# Designing a minibinder for a DUF4214 domain-containing protein

The target is the DUF4214 domain-containing protein from Aurantimonas endophytica.

Target sequence: MALTTHDVIGYYSLILGEKPEPMEVAYYLQMFEDVWSLRQRLEFIANCRASSALSARTHQAAPAENHATASIKN

Starting binder sequence: SEEEEEELEGFSELELRFYRFAKIAVRRFIRNGVKDPEFWERVLSMVMKDFRQANPEAFEGLSDEEFERRFRRIFDLVVREVLND

Structure prediction before any mutation:
């Protein structure tokens, strides 16, 4: 099945948690031809965001309840 | 193609990774008929955003302005190469 505008908006919003801008929709429609490859890229980006956020929190003394309490074991 | 290799030898690994990624993107946009110069500024913006999201640790501590200046030259090279193909 061909990738549609609704597919891009839907998966971008679902996976990244934010609304894509019109140019972002056009970009992903050009870069990907199916839902599978689109999802893989968006999930990869989401994972990269999560790793980056964890790194930043380490610099700012993350709360002890988080999964990353490694600051205690430095 | 020795000249291309000499230019690429001056690139860092991050710059080379961007070059390859940008080439894929530009080829796809040109294949789909996109040739408007003002549109390339928007394409560059989106390619940069995607690339930064996929390589966040490589961009730690660098300003958007520095990235745009460094990678704009590479992007412009890619567009010219693909359009002249």
């Amino acid at each position: 099945m061909a990738l549609t505008t609704h597919d891009v908006i839907g998966y971008y919003s679902l996976i990244l948690g934010e609304k894509p801008e019109p140019m972002e929709v056009a970009y992903y429609l050009q870069m990907f031809e199916d839902v599978w490859s689109l999802r893989q890229r968006l999930e990869f980006i989401a994972n990269c965001r999560a790793s980056s956020a964890l790194s930043a929190r380490t610099h700012q003394a993350a709360p002890a309840e988080n999964h990353a309490t490694a600051s205690i074991k430095n | 193609s020795e000249e291309e290799e000499e230019e690429l030898e001056g690139f860092s690994e991050l710059e080379l990774r961007f070059y390859r990624f940008a080439k894929i993107a530009v080829r796809r946009f040109i294949r789909n008929g996109v040739k408007d110069p003002e549109f390339w500024e928007r394409v560059l913006s989106m390619v940069m955003k995607d690339f930064r999201q996929a390589n966040p640790e490589a961009f730690e501590g660098l300003s958007d302005e520095e990235f745009e200046r460094r990678f704009r030259r590479i992007f412009d090279l890619v567009v010219r190469e693909v359009l002249n193909d």

All structures and binding effects here are computed predictions, and none has been tested experimentally.

## Candidate 1

What does F29V/F39L do to binding?

Result: It weakens predicted binding. The mutations replace aromatic rings in the binder's second and third helices with smaller aliphatic groups. Neither the starting design nor this candidate can be placed reliably on the target, so contacts cannot explain the decline. The start remains the parent sequence.

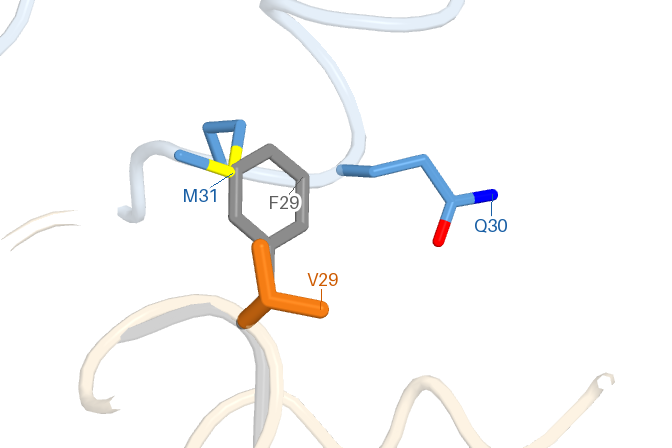
F29V near target Gln30 and Met31, with the old binder overlaid on the new pose, the old side chain gray, the new one orange and target residues blue. Dashes in these pictures mark polar contacts in a single prediction; the text follows the consensus of the predictions, so the two can differ.

## Candidate 2

Is F29W/D50I harmful or helpful?

Result: Harmful, according to the prediction. The binder gains a larger ring at position 29 and trades a negative charge for a hydrophobic group at position 50, in its third helix. Its placement stays uncertain, leaving the cause unknown, and both mutations are dropped.

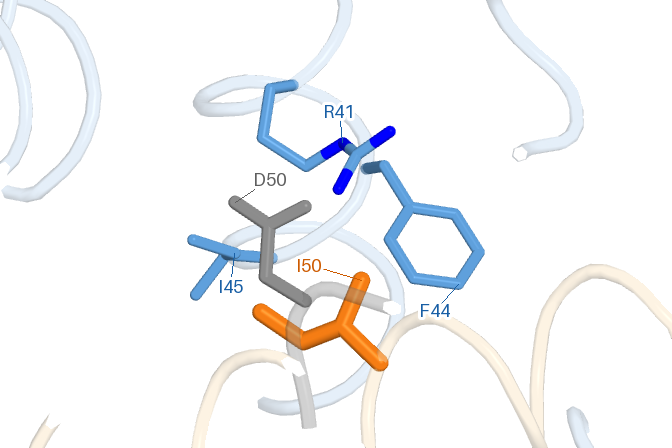
D50I near target Arg41, Phe44 and Ile45, with the old binder overlaid on the new pose.

## Candidate 3

Does R28M/F29N/V43A compromise binding?

Result: Yes, predicted binding is compromised. The binder's second helix loses a charge and a ring, and its third loses some hydrophobic bulk. Again there are no dependable contacts to compare, and the parent sequence stands.

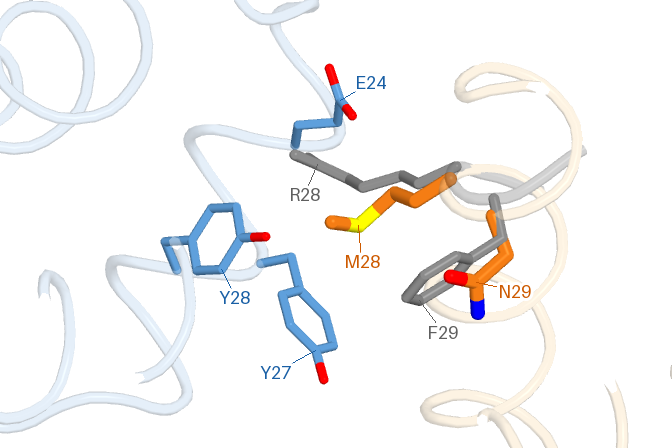
R28M and F29N near target Glu24, Tyr27 and Tyr28, with the old binder overlaid on the new pose.

## Candidate 4

Does binding to the target get worse or better with the F21Q/A25V/M46V/Q53E variant?

Result: Much better, the prediction suggests, and a well-defined complex appears. In the binder's second helix, Gln21 hydrogen-bonds to target Tyr27 and rests against target Met31, while Val25 also meets that tyrosine. In its third helix, Val46 nestles against target Met23, Glu24 and Tyr27, and Glu53 lies against target Ile45 and forms a salt bridge with target Arg49.

Glutamine offers a hydrogen bond that phenylalanine cannot, and glutamate supplies a complementary charge. Either may help, but no single mutation can be credited. All four enter the parent sequence.

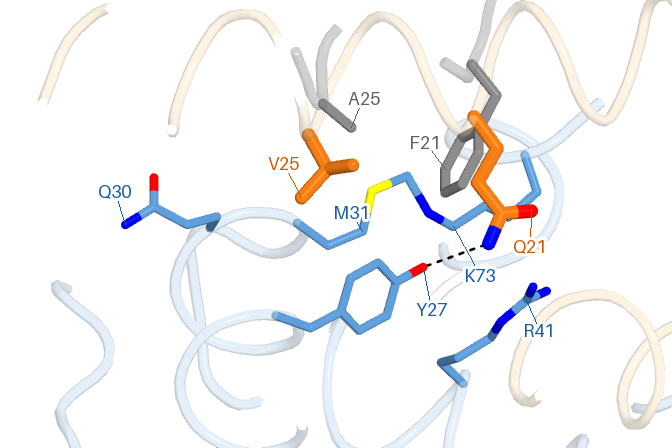
F21Q and A25V with target Tyr27, Gln30, Met31, Arg41 and Lys73.

## Candidate 5

Does K35D/V43L cost us anything in binding to the target?

Result: No, it gains predicted binding. Binder Val43 touches target Met23, and the longer leucine reaches target Tyr27 as well, plausibly covering more of this hydrophobic patch. Binder position 35, in a loop, makes no lasting target contact with either charge, though an indirect contribution is possible. Both mutations are carried forward.

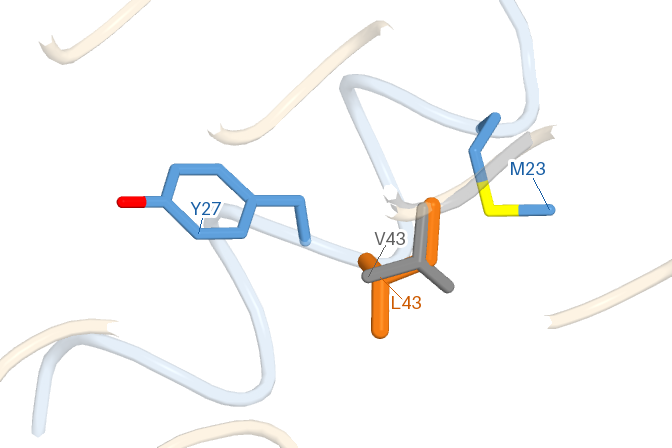
V43L with target Met23 and Tyr27.

## Candidate 6

What does I24W/R28Q/L43A/F51I do to binding?

Result: It sharply weakens predicted binding, and the binder's position becomes uncertain. In the parent sequence, Ile24 touches target Met31, Leu43 covers target Met23 and Tyr27, and Phe51 only grazes target Arg41. Binder Arg28 hydrogen-bonds to the backbone of target Gln30 and pairs with target Glu33. Losing that charge and the leucine's reach could both matter, as could the tryptophan's bulk. None of the mutations is kept.

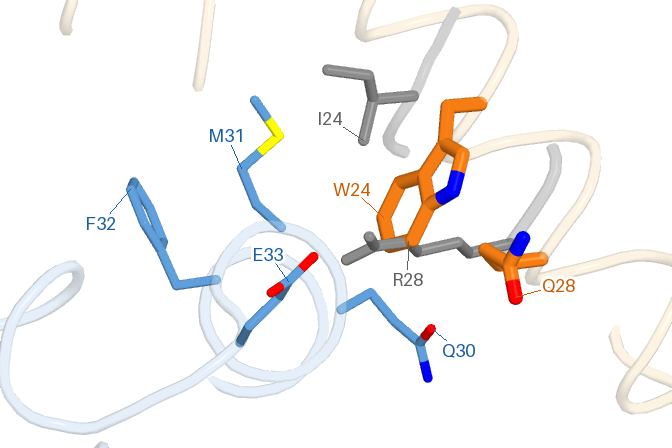
R28Q and I24W near target Gln30, Met31, Phe32 and Glu33, with the variant overlaid on the earlier pose.

## Candidate 7

Is I24T/R27E/N32L harmful or helpful?

Result: Neither, apparently; predicted binding is about the same. Binder Thr24, branched like isoleucine, keeps the contact with target Met31. Binder position 27 has no persistent partner on the target before or after its charge reversal. Binder Leu32 sits more fully against target Gln30 than asparagine does, without a net gain for the set. The parent sequence is unchanged.

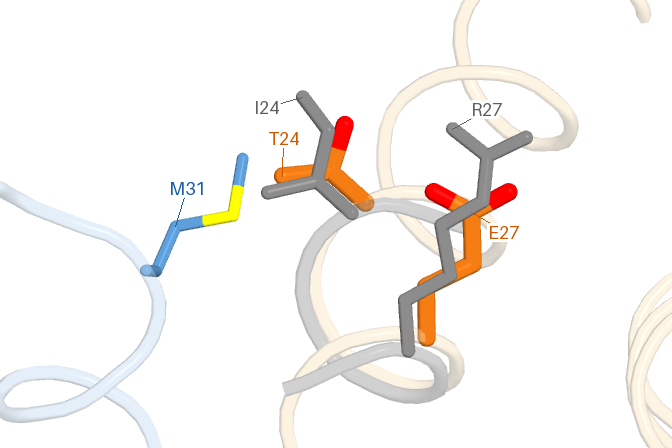
I24T and R27E with target Met31.

## Candidate 8

Does R31A/W40L/A54S compromise binding?

Result: Yes, predicted binding declines. Binder positions 31 and 40 make no sustained target contact in either form, and Ser54 touches target Phe44 just as alanine does. Elsewhere, binder Lys49 gains packing against target Glu24, but binder Gln21 loses a hydrogen bond to target Arg41 and binder Leu43 leaves target Tyr27. Removing large side chains may alter how the binder's helices sit, an indirect explanation at best. The candidate is set aside.

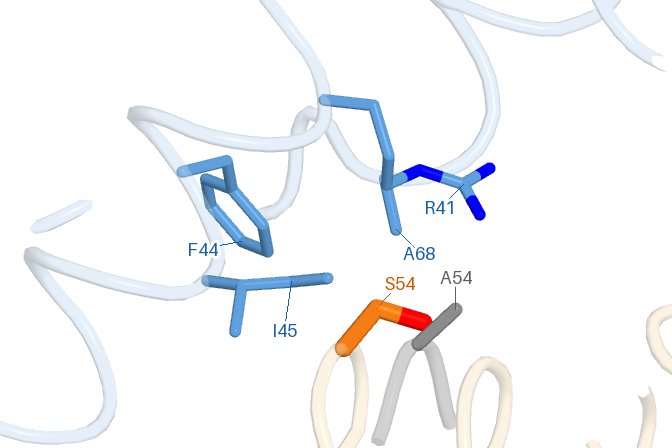
A54S with target Arg41, Phe44, Ile45 and Ala68.

## Candidate 9

Does binding get worse or better with the F29L/F51P variant?

Result: Much worse, by prediction, with no reliable complex remaining. Binder Phe29 lies against target Ala26 and Gln30 in the parent sequence, and leucine may cover them less well. Binder Phe51 hardly reaches target Arg41, but proline lacks a backbone NH and could distort the third helix. The two effects cannot be separated, and neither mutation is retained.

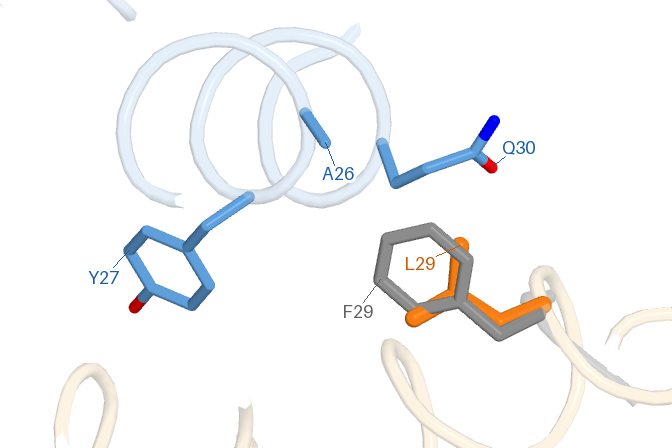
F29L near target Ala26, Tyr27 and Gln30, with the variant overlaid on the earlier pose.

## Candidate 10

Does R28M/R42N/A54G cost us anything in binding?

Result: Yes, much predicted binding is lost, and the binder shifts. Its Met28 rests against target Gln30 and Met31 but gives up arginine's backbone hydrogen bond and salt bridge to target Glu33. Binder Asn42 preserves the contact with target Met23, while Gly54, lacking alanine's methyl group, only brushes target Arg41 and Phe44.

Binder Gln21 also loses its hydrogen bonds to target Tyr27 and Arg41, and binder Leu43 slips off that tyrosine. Lost polar anchoring and a more flexible helix are plausible causes. The parent sequence stays.

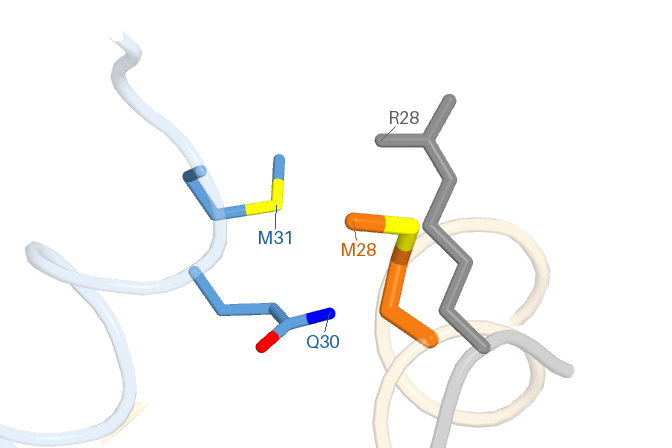
R28M with target Gln30 and Met31, with the old binder overlaid on the new pose.

## Candidate 11

What does V46L/D50T/A54N/E57D do to binding?

Result: It greatly weakens predicted binding and leaves the docking unresolved. In the parent sequence, Asp50 hydrogen-bonds to target Tyr27 and Tyr28 and forms a salt bridge with target Arg41, a pairing neutral threonine cannot reproduce. Larger residues may also crowd binder position 46, against target Met23, Glu24 and Tyr27, and position 54, against target Phe44. Binder Glu57, in a loop, has no regular target contact to lose. All four mutations are discarded.

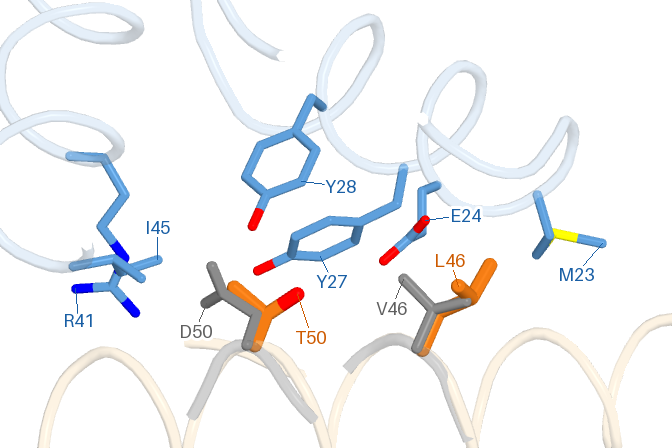
V46L and D50T near target Met23, Glu24, Tyr27, Tyr28, Arg41 and Ile45, with the variant overlaid on the earlier pose.

## Candidate 12

Is I24M/V46Y/V47M harmful or helpful?

Result: Very harmful, the model indicates, and the binder has no dependable placement. In the parent sequence, Ile24 meets target Met31, while Val46 and Val47 both press against target Tyr27. Replacing these compact valines with a ring and a long chain may overfill the interface. The parent sequence is retained.

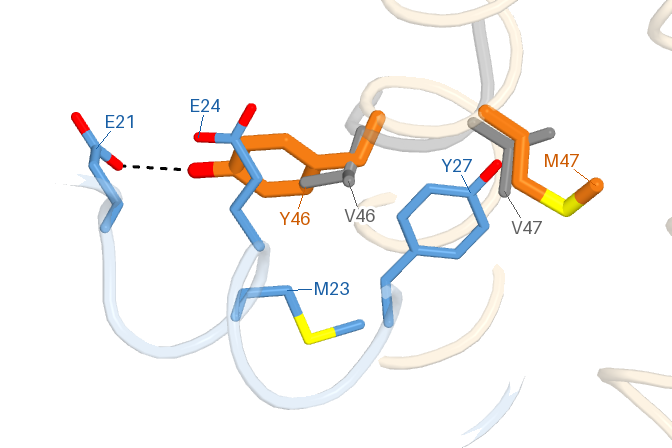
V46Y and V47M near target Glu21, Met23, Glu24 and Tyr27.

## Candidate 13

Does V25Q/E38A/L43F/K49R compromise binding?

Result: Yes, predicted binding suffers badly, and the complex becomes ill-defined. Binder Val25 and Leu43 both contact target Tyr27 in the parent sequence, where a polar glutamine or a rigid ring may fit poorly. Binder Lys49 pairs with target Glu24 but lies near the like-charged target Arg49, and arginine retains that positive charge. Binder Glu38 has no stable target contact. The cause is not isolated, and nothing carries forward.

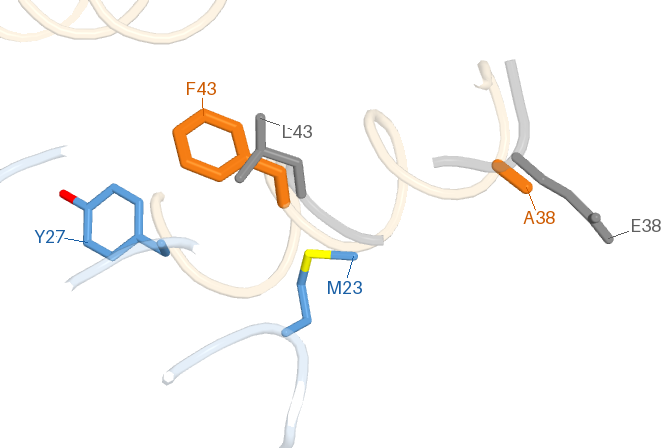
L43F and E38A near target Met23 and Tyr27, with the variant overlaid on the earlier pose.

## Candidate 14

Does binding get worse or better with the R28Y/N32T/V46W variant?

Result: Far worse, most likely, with no trustworthy modeled placement. Tyrosine cannot reproduce binder Arg28's salt bridge to target Glu33, and binder Asn32 has only a glancing contact with target Gln30 to lose. Tryptophan adds considerable bulk where binder Val46 meets target Met23, Glu24 and Tyr27, so crowding is again a reasonable suspicion. The mutations are dropped.

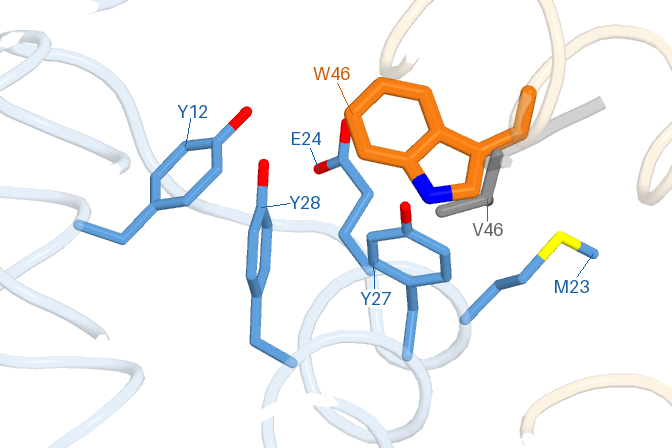
V46W near target Tyr12, Met23, Glu24, Tyr27 and Tyr28.

## Candidate 15

Does L43M/D50Q cost us anything in binding?

Result: Yes, a great deal of predicted binding is lost, and the binder docks differently. Its Met43 keeps target Tyr27 but loses target Met23. Binder Gln50 lies against target Pro22, Met23 and Ala26, far removed in chemistry from aspartate's hydrogen bonds to target Tyr27 and Tyr28 and salt bridge to Arg41. That network may help orient the binder, although the accompanying mutation prevents a firm conclusion. The parent sequence stands.

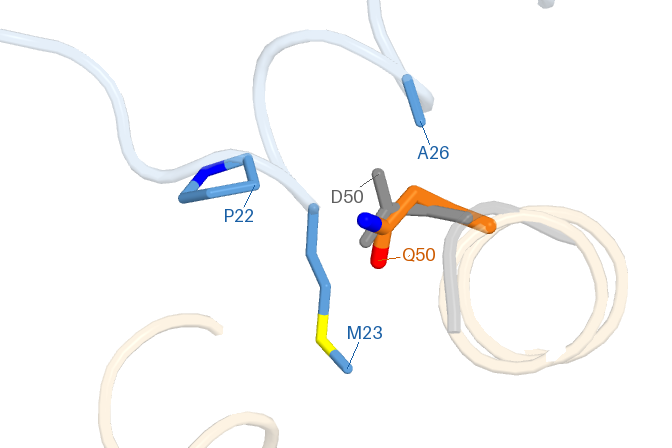
D50Q with target Pro22, Met23 and Ala26, with the old binder overlaid on the new pose.

## Candidate 16

What does E53D/E57T do to binding?

Result: Nothing notable; predicted binding holds steady. Binder Asp53 preserves both the contact with target Ile45 and the salt bridge to target Arg49, suggesting that either acid can serve. Binder position 57 still makes no lasting target contact, while neighboring Pro56 gains one with target Ser52. Neither mutation is adopted.

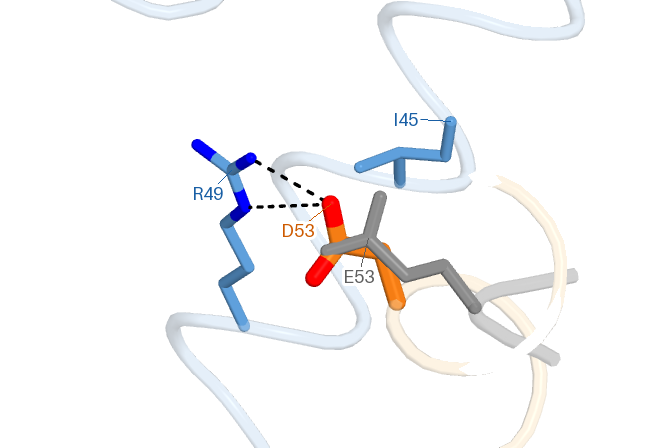
E53D with target Ile45 and Arg49.

## Candidate 17

Is R20F/V25A/N32L harmful or helpful?

Result: Helpful, according to the prediction. Binder position 25 returns to alanine and touches target Met31 as well as Tyr27, perhaps letting the helix settle closer. Binder Leu32 firms up the faint contact with target Gln30, and position 20 has no persistent target contact as either arginine or phenylalanine.

Meanwhile, binder Gln21 loses its contact with target Met31 and its hydrogen bond to target Arg41, and binder Asp50 loses its hydrogen bond to target Tyr27. Contacts therefore explain the gain only partly, and N32L also appears in the neutral candidate 7. All three mutations join the parent sequence.

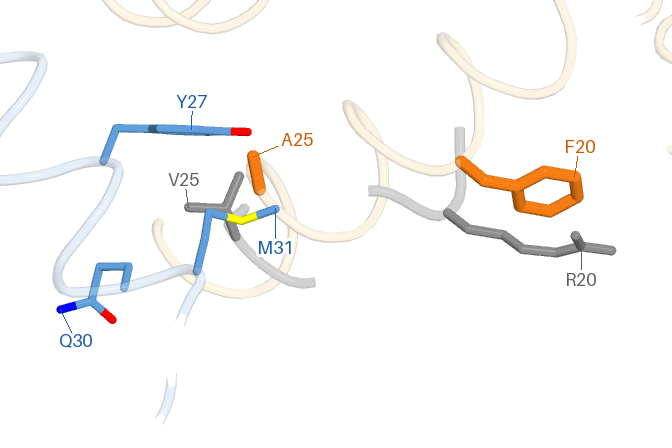
V25A and R20F with target Tyr27, Gln30 and Met31.

## Candidate 18

Does I24T/A54S compromise binding?

Result: No, predicted binding is intact and about the same. Binder Thr24 still touches target Met31, and binder Ser54 keeps target Phe44 while adding a hydrogen bond to target Arg41. Serine's tolerance here hints that the decline in candidate 8 comes from its other mutations, though the parent sequences differ. Neither mutation is carried forward.

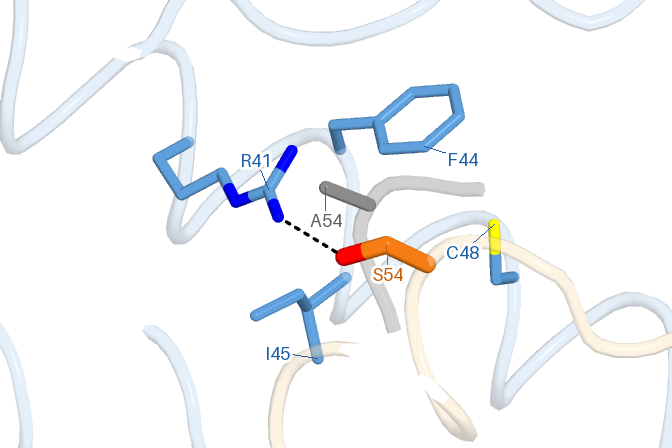
A54S with target Arg41, Phe44, Ile45 and Cys48.

## The final design and what the target wants

Candidate 17 is the best design overall, with far better predicted binding than the start and a confidently modeled interface. It carries R20F/F21Q/N32L/K35D/V43L/M46V/Q53E.

Final binder sequence: SEEEEEELEGFSELELRFYFQAKIAVRRFIRLGVDDPEFWERLLSVVMKDFREANPEAFEGLSDEEFERRFRRIFDLVVREVLND

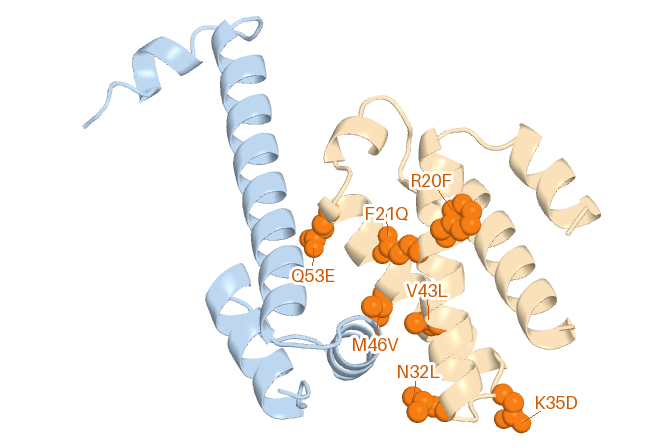
The final complex, with the target pale blue, the binder pale orange and side chains that differ from the start shown as orange spheres.

The predictions favor a close hydrophobic fit around target Met23, Tyr27 and Met31. The binder supplies it with Ala25, Phe29 and Phe39, together with the aliphatic Leu43, Val46 and Val47. Binder position 24 accepts isoleucine or threonine against target Met31, and position 54 accepts alanine or serine against target Phe44.

They also favor polar partners around that patch. Binder Gln21 hydrogen-bonds to target Tyr27, and binder Arg28 to the backbone of target Gln30 and Met31. Binder Lys49 engages target Tyr12 and Glu24, binder Asp50 engages target Tyr28 and Arg41, and either acid at binder position 53 pairs with target Arg49.

The predictions disfavor candidates that enlarge binder Val46, replace Arg28, Phe29 or Asp50, or put proline or glycine in the third helix. Because those mutations always come with others, each warning is an inference. Overall, the models favor compact hydrophobic side chains at the center, bordered by matched charges and hydrogen bonds.